The target is a glutaredoxin domain-containing protein from Actinomycetes, and the sequence shown may be just one domain of it.

Target sequence: MNAPLVEVFWRPGCPFCLRLRVALALRGVRATWRNVWDDPEASVFVRTHNQGNETVPTVRIGATVLTNPSAGVVGSLLRRSPGR

The binder is an antibody Fv, numbered sequentially along each chain.

Starting design: VH: DVQLQESGPSLVKPSQTLSLTCSVTGDDIYDKRWSWIRKFPGNRLEYMGYVRYLGSTNYNPSLKSRISITRDTSKNQYYLDLNSVTTEDTATYYCANGPPRYWGQGTLVTVSA VL: DIVLTQSPATLSVTPGNSVSLSCRASQSVNIRLHWYQQKSHESPRLLIKYIKERASGIPSRFSGSGSGTDFTLSINSVETEDFGMYFCQQSYDLPLTFGGGTKLEIK

Computed backbone of the complex, before any changes:
């Protein structure tokens, strides 16, 4: 399985982040979870892609960046973007 | 608990490369952020940079052309190389982990002819 | 670079009294403001993370407050062991930066 790296940017106490974590787990999607509170590069990345706002969850898959996506959208991209 | 210990020379001549080693026990350096921080005479602290997951680095722009931070995960060590030093690089050098939470004891490096 | 300005530079206090140390950021650092103590001949020690969360083992006489750009470290009933340097540090933007420090000394 050569699925692309999925990075999920999150923070402690974020309800949307928790829901996405559960939904991705149920779909068998493996992801690297980056906590924007203790990862300054992650924080800068998210703020850069969200007009200065530290909006989480934010998902990066290769060159694609999704703000607060559903697990279904993430799953669809993984089926359409092999090898990234 | 995590322990960090700096080692290397205490005296370096101007124009040479300052090279330090941080030895880590109590945690694996494969992930997280592993930093170098220095304290100048007069108590000013400077965050020099770090190495993290997959060997990626982030350096203070003030040092960008002179600094290299590398690691050897098999030895659980990470390294500082600071090129072309001057007397202004005289400082106590610390290795550190986390925001940082754990600090080494620090090592004074004097740059002098 | 985010500049952190600490005041006062030196604060003289009699043990038993309470003090407040100021840290002001040149722009918002959100909650990513941390406080360190450094005693003579020791390495820095993390006191407070994320504005107000005491690190493990830190006495309750230490507390942090503030938001955005203005932050305070408070020490209730200063003890003789508390004398030394105090630094704030931000981890919101790169490069990571420290404040210039406040020296807490015996009056």

The target's site comprises Arg34 on a strand, loop residues Val36, Trp37, Asp38, Asp39 and Glu54, and helical residues Pro40, Glu41, Ser43, Val44 and Arg47. Every structure and binding effect described here, however plausible, is computed rather than measured. The starting design is the first running best.

## Candidate 1

Predicted affinity for the variant with heavy-chain p.Asn58Lys and light-chain p.Arg32Asn goes down sharply. Heavy-chain Asn58 only grazes target Glu41, whereas light-chain Arg32 packs on Trp37 and forms a salt bridge with Glu54. No reliable pose emerges, but a short, neutral asparagine could not replace that bridge.

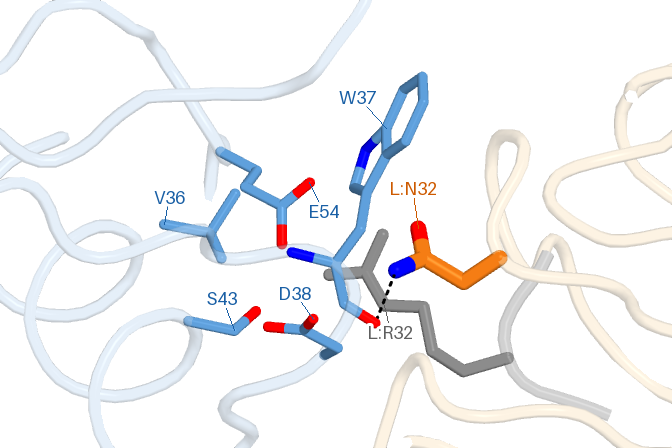
Light-chain p.Arg32Asn near target Trp37 and Glu54, with the old side chain gray, the new one orange and target residues blue. Each close-up shows one of several predicted models, with close polar atoms joined by dashes; the text goes by what most predictions agree on, which may be fewer bonds.

## Candidate 2

Next come heavy-chain p.Arg52Ile and light-chain p.Tyr50His. Predicted verdict: neutral. In CDR-H2, isoleucine gives up salt bridges to target Asp39 and Glu41 but also removes a positive charge beside Arg34. In CDR-L2, histidine keeps tyrosine's packing and backbone hydrogen bond with Trp37 and adds a hydrogen bond to Asp38. Gains and losses may cancel.

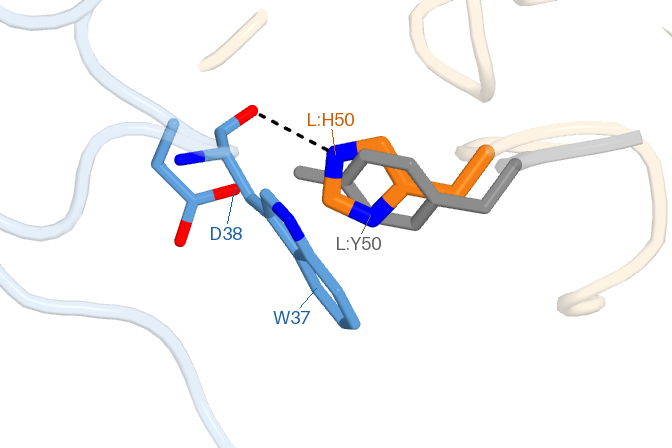
Light-chain p.Tyr50His with target Trp37 and Asp38.

## Candidate 3

Carrying heavy-chain p.Arg33Ile and light-chain p.Arg32Asn, the modelled complex appears far less stable than the running best. Heavy-chain Arg33, in CDR-H1, normally hydrogen-bonds to the backbone of target Asp38 and packs on Pro40. Isoleucine's side chain cannot donate that bond, and with both arginines gone the pose is uncertain.

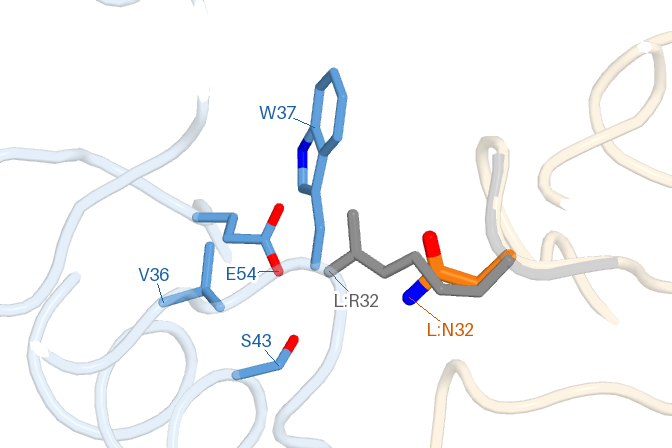
Light-chain p.Arg32Asn laid onto the earlier pose, near target Trp37 and Glu54.

## Candidate 4

The short version for heavy-chain p.Arg33Val and p.Arg52Met with light-chain p.Arg32Asn: much worse predicted binding. Three arginines facing an acidic surface become neutral, and the binder cannot be placed reliably. All three failures so far share light-chain p.Arg32Asn, which makes it a suspect, although it is never tested alone.

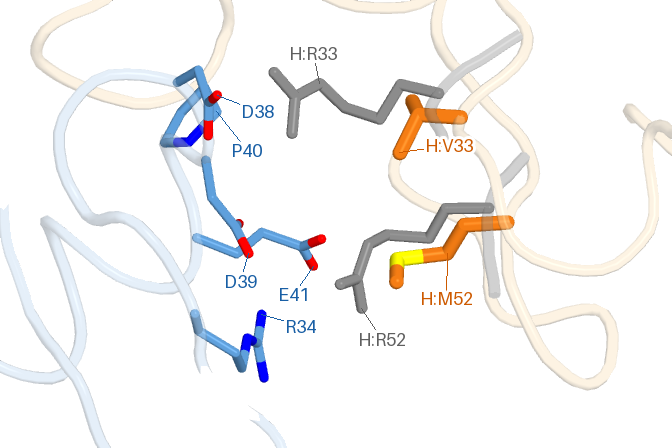
Heavy-chain p.Arg52Met and p.Arg33Val laid onto the earlier pose, near target Asp38, Asp39 and Glu41.

## Candidate 5

Computed affinity following light-chain p.Leu94Gln and p.Leu96Phe, with the running best as reference, decreases greatly. Both CDR-L3 leucines rest against target Pro40, and Leu94 also against Glu41. The variant has no dependable pose; polar glutamine and bulky phenylalanine may fit the proline's nonpolar ring poorly.

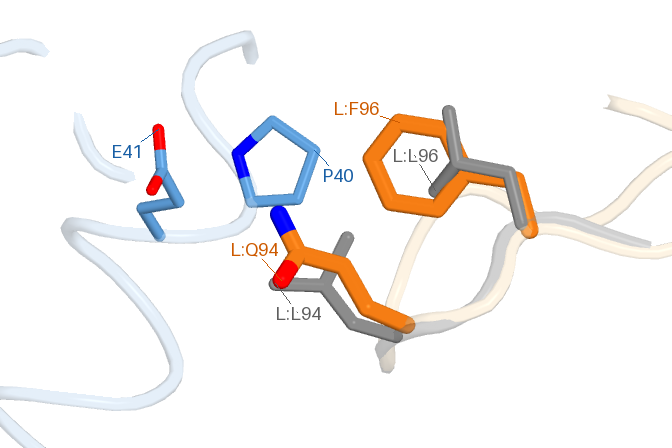
Light-chain p.Leu94Gln and p.Leu96Phe laid onto the earlier pose, near target Pro40 and Glu41.

## Candidate 6

Carrying heavy-chain p.Tyr50Thr and light-chain p.Tyr92Lys, the binder is predicted to be much weaker than the running best. Threonine still contacts target Glu41 but loses tyrosine's hydrogen bond to it. Lysine keeps the backbone hydrogen bond to target Arg47, yet replaces aromatic packing with a nearby positive charge, which probably repels the arginine.

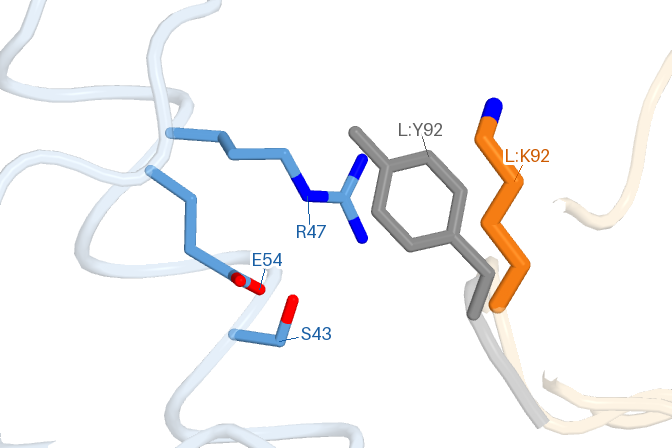
Light-chain p.Tyr92Lys with target Ser43, Arg47 and Glu54.

## Candidate 7

Predicted affinity for the variant with heavy-chain p.Gly98Ile and light-chain p.Ile31Phe and p.Tyr50Met goes up. In CDR-H3, Ile98 just reaches target Pro40, where glycine has no steady contact. Light-chain Phe31 packs on Trp37 as isoleucine does, while Met50 loses tyrosine's hydrogen bond and only brushes Trp37 and Asp38.

Elsewhere, heavy-chain Arg33 shifts from target Pro40 to Asp39, and heavy-chain Tyr53 gains a hydrogen bond to Glu7. No single contact clearly explains the gain. All three edits carry forward into the new running best.

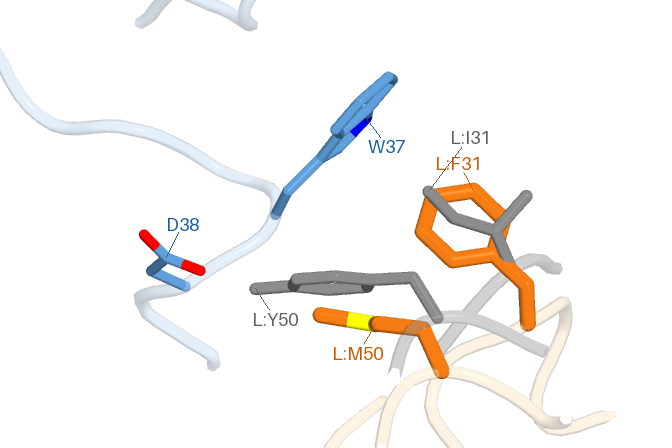
Light-chain p.Tyr50Met and p.Ile31Phe with target Trp37 and Asp38.

## Candidate 8

Here the edits are heavy-chain p.Arg52Tyr and p.Pro99Ala with light-chain p.Phe31Ile and p.Asp93Gln. Predicted verdict: a large loss. No trustworthy pose results. The edits remove the charges behind two salt bridges, heavy-chain Arg52 to target Glu41 and light-chain Asp93 to Arg47. Since position 52 has already lost its charge in a neutral candidate, Asp93 is the likelier concern.

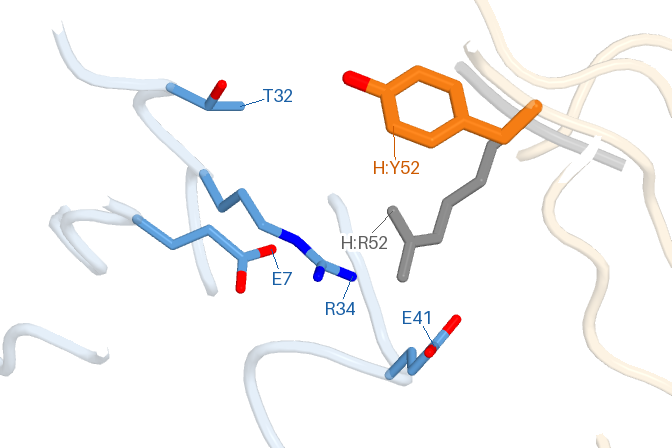
Heavy-chain p.Arg52Tyr laid onto the earlier pose, near target Arg34 and Glu41.

## Candidate 9

Carrying heavy-chain p.Arg33Asn and light-chain p.Phe31Leu, p.Met50Ile and p.Asp93Ile, the modelled complex appears far less stable than the running best. Its geometry is unresolved. Neither asparagine nor isoleucine can maintain the salt bridges from heavy-chain Arg33 to target Asp39 and from light-chain Asp93 to Arg47. The other edits alter the side chains beside Trp37 and may contribute.

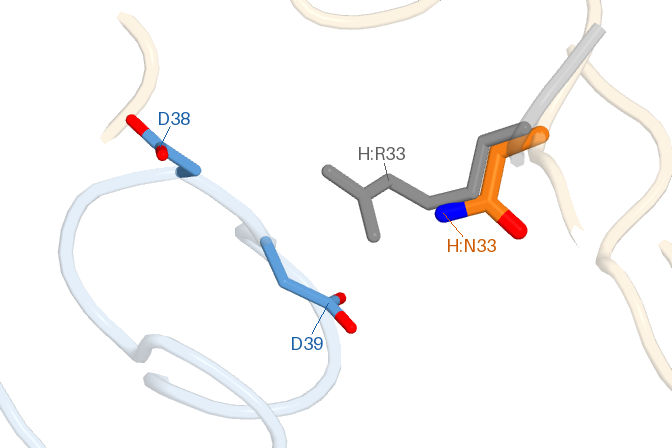
Heavy-chain p.Arg33Asn with target Asp38 and Asp39.

## Candidate 10

The short version for heavy-chain p.Arg33Thr with light-chain p.Leu94Ala and p.Leu96Ala: much worse predicted binding. Threonine makes none of arginine's steady contacts with target Asp38 and Asp39. Ala94 still packs on Pro40 and Glu41, but Ala96 hardly reaches Pro40, suggesting that length matters. New hydrogen bonds from heavy-chain Tyr50 to target Arg34 and Asp39 evidently do not compensate.

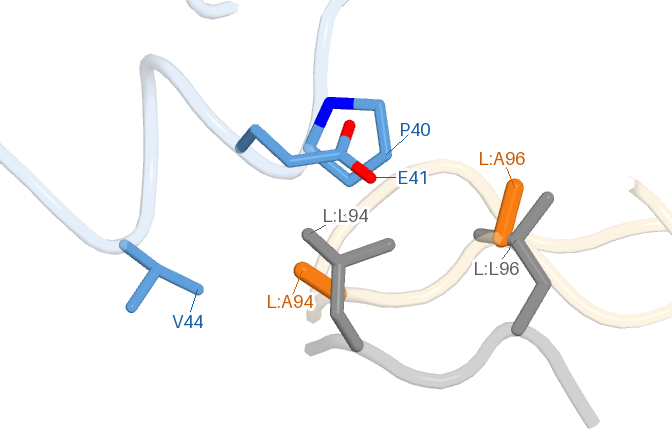
Light-chain p.Leu94Ala and p.Leu96Ala with target Pro40, Glu41 and Val44.

## Candidate 11

Computed affinity following heavy-chain p.Tyr50Phe and light-chain p.Phe31Trp and p.Leu94Gly decreases greatly relative to the running best. Phenylalanine lacks the hydroxyl that bonds to target Glu41, glycine has no side chain to cover Pro40, and tryptophan adds bulk beside Trp37. Without a credible pose, these explanations remain conjecture.

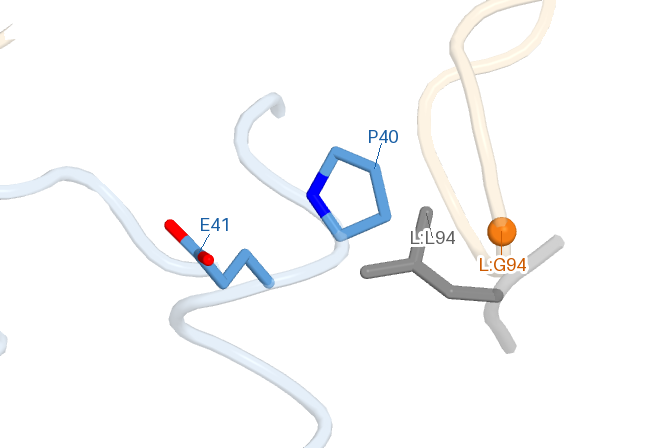
Light-chain p.Leu94Gly with target Pro40 and Glu41.

## Candidate 12

Carrying heavy-chain p.Arg33Asp and p.Leu54Lys with light-chain p.Tyr92Leu and p.Asp93Glu, the binder is expected to be far weaker than the running best. No pose is convincing. Heavy-chain Asp33 would face target Asp38 and Asp39, turning attraction into repulsion, while heavy-chain Leu54 has only a faint contact with Leu5 to lose. Both light-chain partners of target Arg47 also change, though glutamate preserves the charge.

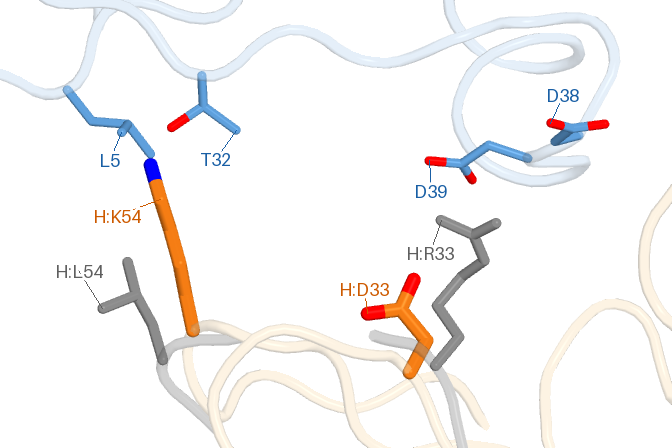
Heavy-chain p.Arg33Asp and p.Leu54Lys laid onto the earlier pose, near target Leu5, Asp38 and Asp39.

## Candidate 13

Predicted affinity for the variant with heavy-chain p.Arg52Tyr and p.Ile98Gly stays about the same. Tyrosine merely skims target Asp39, dropping both the Glu41 salt bridge and the like-charge approaches to Arg34 and Arg60. Glycine gives up a marginal Pro40 contact. Again, heavy-chain Arg52 looks dispensable, perhaps because its attraction and repulsion balance. Neither edit is kept.

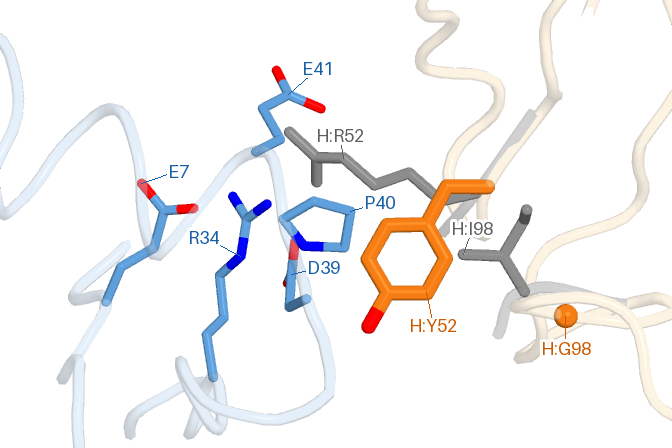
Heavy-chain p.Arg52Tyr and p.Ile98Gly with target Arg34, Asp39, Pro40 and Glu41.

## Candidate 14

This candidate combines light-chain p.Phe31Leu, p.Ser91Asp and p.Tyr92Leu. Predicted verdict: a large loss. The rings that pack on target Trp37 and Arg47 are both removed, and a charge replaces the serine at the edge of Pro40. The pose is indeterminate, but aspartate seems ill suited to a nonpolar spot near an acidic loop.

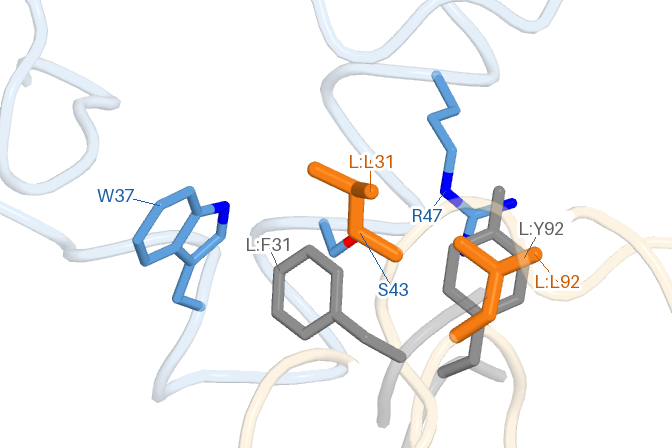
Light-chain p.Tyr92Leu and p.Phe31Leu with target Trp37, Ser43 and Arg47.

## Candidate 15

Carrying heavy-chain p.Arg33Pro and p.Arg52Tyr with light-chain p.Arg32Lys, the modelled complex appears far less stable than the running best. Lysine keeps the target Glu54 salt bridge and Val36 backbone bond and adds a hydrogen bond to Ser43, but loses the Trp37 packing. Proline forfeits arginine's bonds to Asp38 and Asp39, and light-chain Leu94 slips off Pro40 and Glu41. These losses apparently outweigh new hydrogen bonds from heavy-chain Tyr52 to target Arg34 and Asp39.

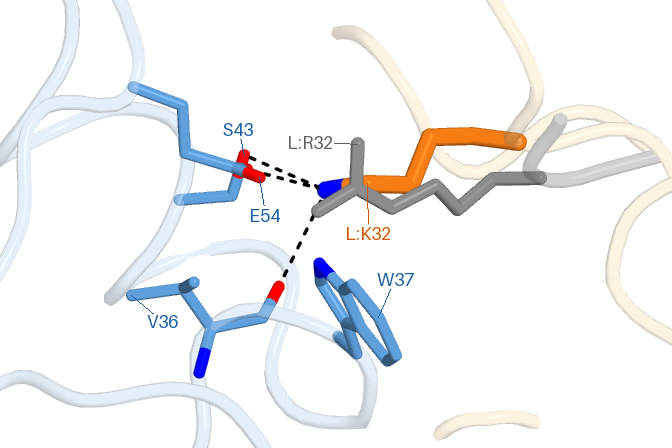
Light-chain p.Arg32Lys with target Val36, Trp37, Ser43 and Glu54.

## Candidate 16

The short version for light-chain p.Met50Tyr and p.Ser91Leu: better predicted binding. Tyrosine, like methionine, only lightly contacts target Trp37 and Asp38. Leucine packs on both Asp38 and Pro40, where serine scarcely reaches the proline, and heavy-chain Arg33 gains a salt bridge to Asp38. Filling this space with a nonpolar side chain is the likeliest explanation, though the edits are not separated. Both join the running best.

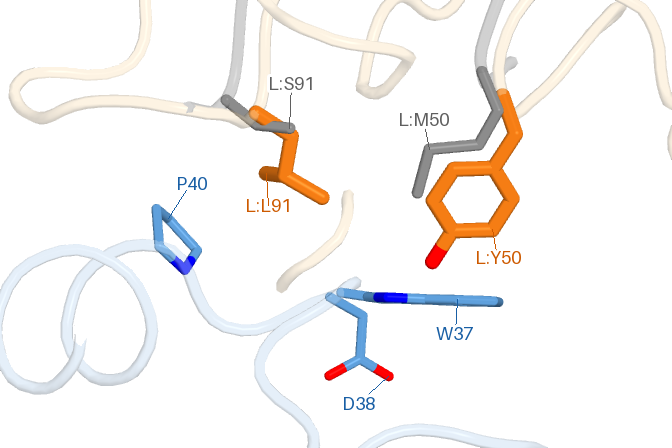
Light-chain p.Ser91Leu and p.Met50Tyr with target Trp37, Asp38 and Pro40.

## Candidate 17

Computed affinity following heavy-chain p.Arg33Phe, p.Leu54Gly and p.Pro99Ile with light-chain p.Tyr50Arg decreases greatly against the running best. Phenylalanine still packs on target Asp39 but loses the Asp38 backbone bond and the salt bridges to both aspartates. Heavy-chain Ile99 packs on Asp38 as proline does, and Gly54 loses a slight Leu5 contact. Light-chain Arg50 packs on Trp37 and bridges to Asp38, yet a positive charge there seems no substitute for heavy-chain Arg33.

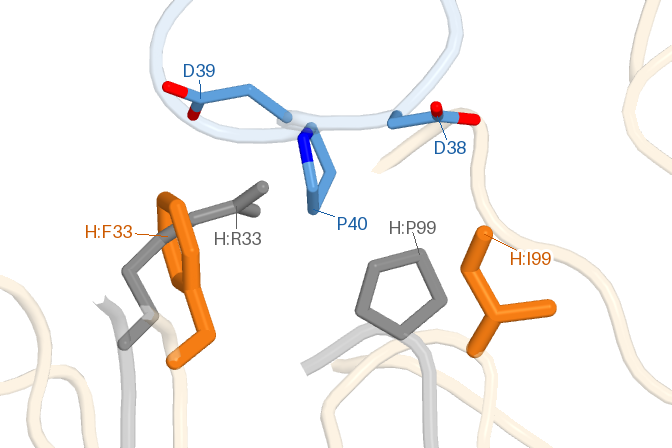
Heavy-chain p.Arg33Phe and p.Pro99Ile with target Asp38, Asp39 and Pro40.

## Candidate 18

Carrying heavy-chain p.Ser56Arg and p.Pro100Leu with light-chain p.Phe31Asn and p.Tyr50Met, the binder is predicted to be stronger than the running best. Neither heavy-chain position contacts the target steadily, before or after. Light-chain Met50 now packs on target Trp37 as Asn31 draws away from it. Heavy-chain Arg52 no longer approaches target Arg60, while heavy-chain Tyr53 loses its contacts with Glu7 and Thr32. These shifts do not clearly explain the gain. All four edits are kept.

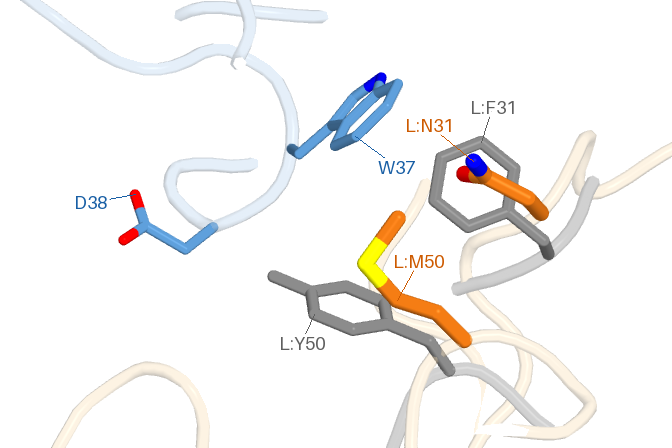
Light-chain p.Tyr50Met and p.Phe31Asn with target Trp37 and Asp38.

## What the predictions favor

Candidate 18 is the overall best, with a confidently modelled interface and far better predicted binding than the start. Its net edits are heavy-chain p.Ser56Arg, p.Gly98Ile and p.Pro100Leu, and light-chain p.Ile31Asn, p.Tyr50Met and p.Ser91Leu.

Final design: VH: DVQLQESGPSLVKPSQTLSLTCSVTGDDIYDKRWSWIRKFPGNRLEYMGYVRYLGRTNYNPSLKSRISITRDTSKNQYYLDLNSVTTEDTATYYCANIPLRYWGQGTLVTVSA VL: DIVLTQSPATLSVTPGNSVSLSCRASQSVNNRLHWYQQKSHESPRLLIKMIKERASGIPSRFSGSGSGTDFTLSINSVETEDFGMYFCQQLYDLPLTFGGGTKLEIK

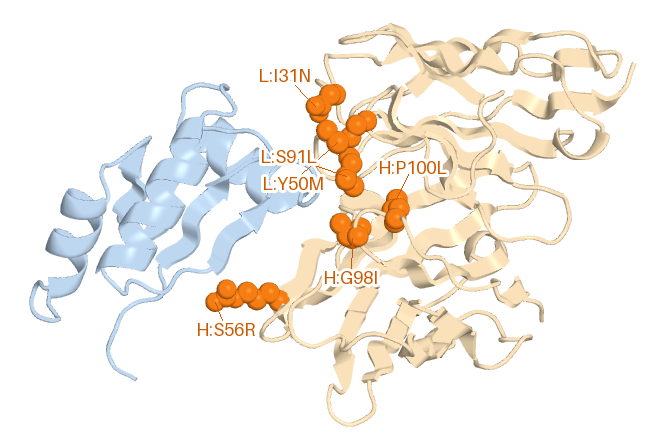
The whole final complex, with the target pale blue, the binder pale orange and side chains that differ from the start as orange spheres.

Because edits always come in groups, the preferences at single positions are inferences. The predictions favor arginine at heavy-chain 33, engaging target Asp38 and Asp39, and at light-chain 32, spanning Val36, Trp37 and Glu54. Every candidate replacing either fares far worse. Target Arg47 is best met by the ring of light-chain Tyr92 and the charge of Asp93, and target Glu41 by the hydroxyl of heavy-chain Tyr50.

Around target Pro40, the predictions favor medium-sized nonpolar side chains: leucines at light-chain 91, 94 and 96. There is more freedom at heavy-chain 52 and at light-chain 31 and 50, where Met50 finishes against target Trp37.

The changes to avoid are removing the anchoring charges, placing like charges opposite the target's aspartates or Arg47, and shrinking the leucines around Pro40 or making them polar.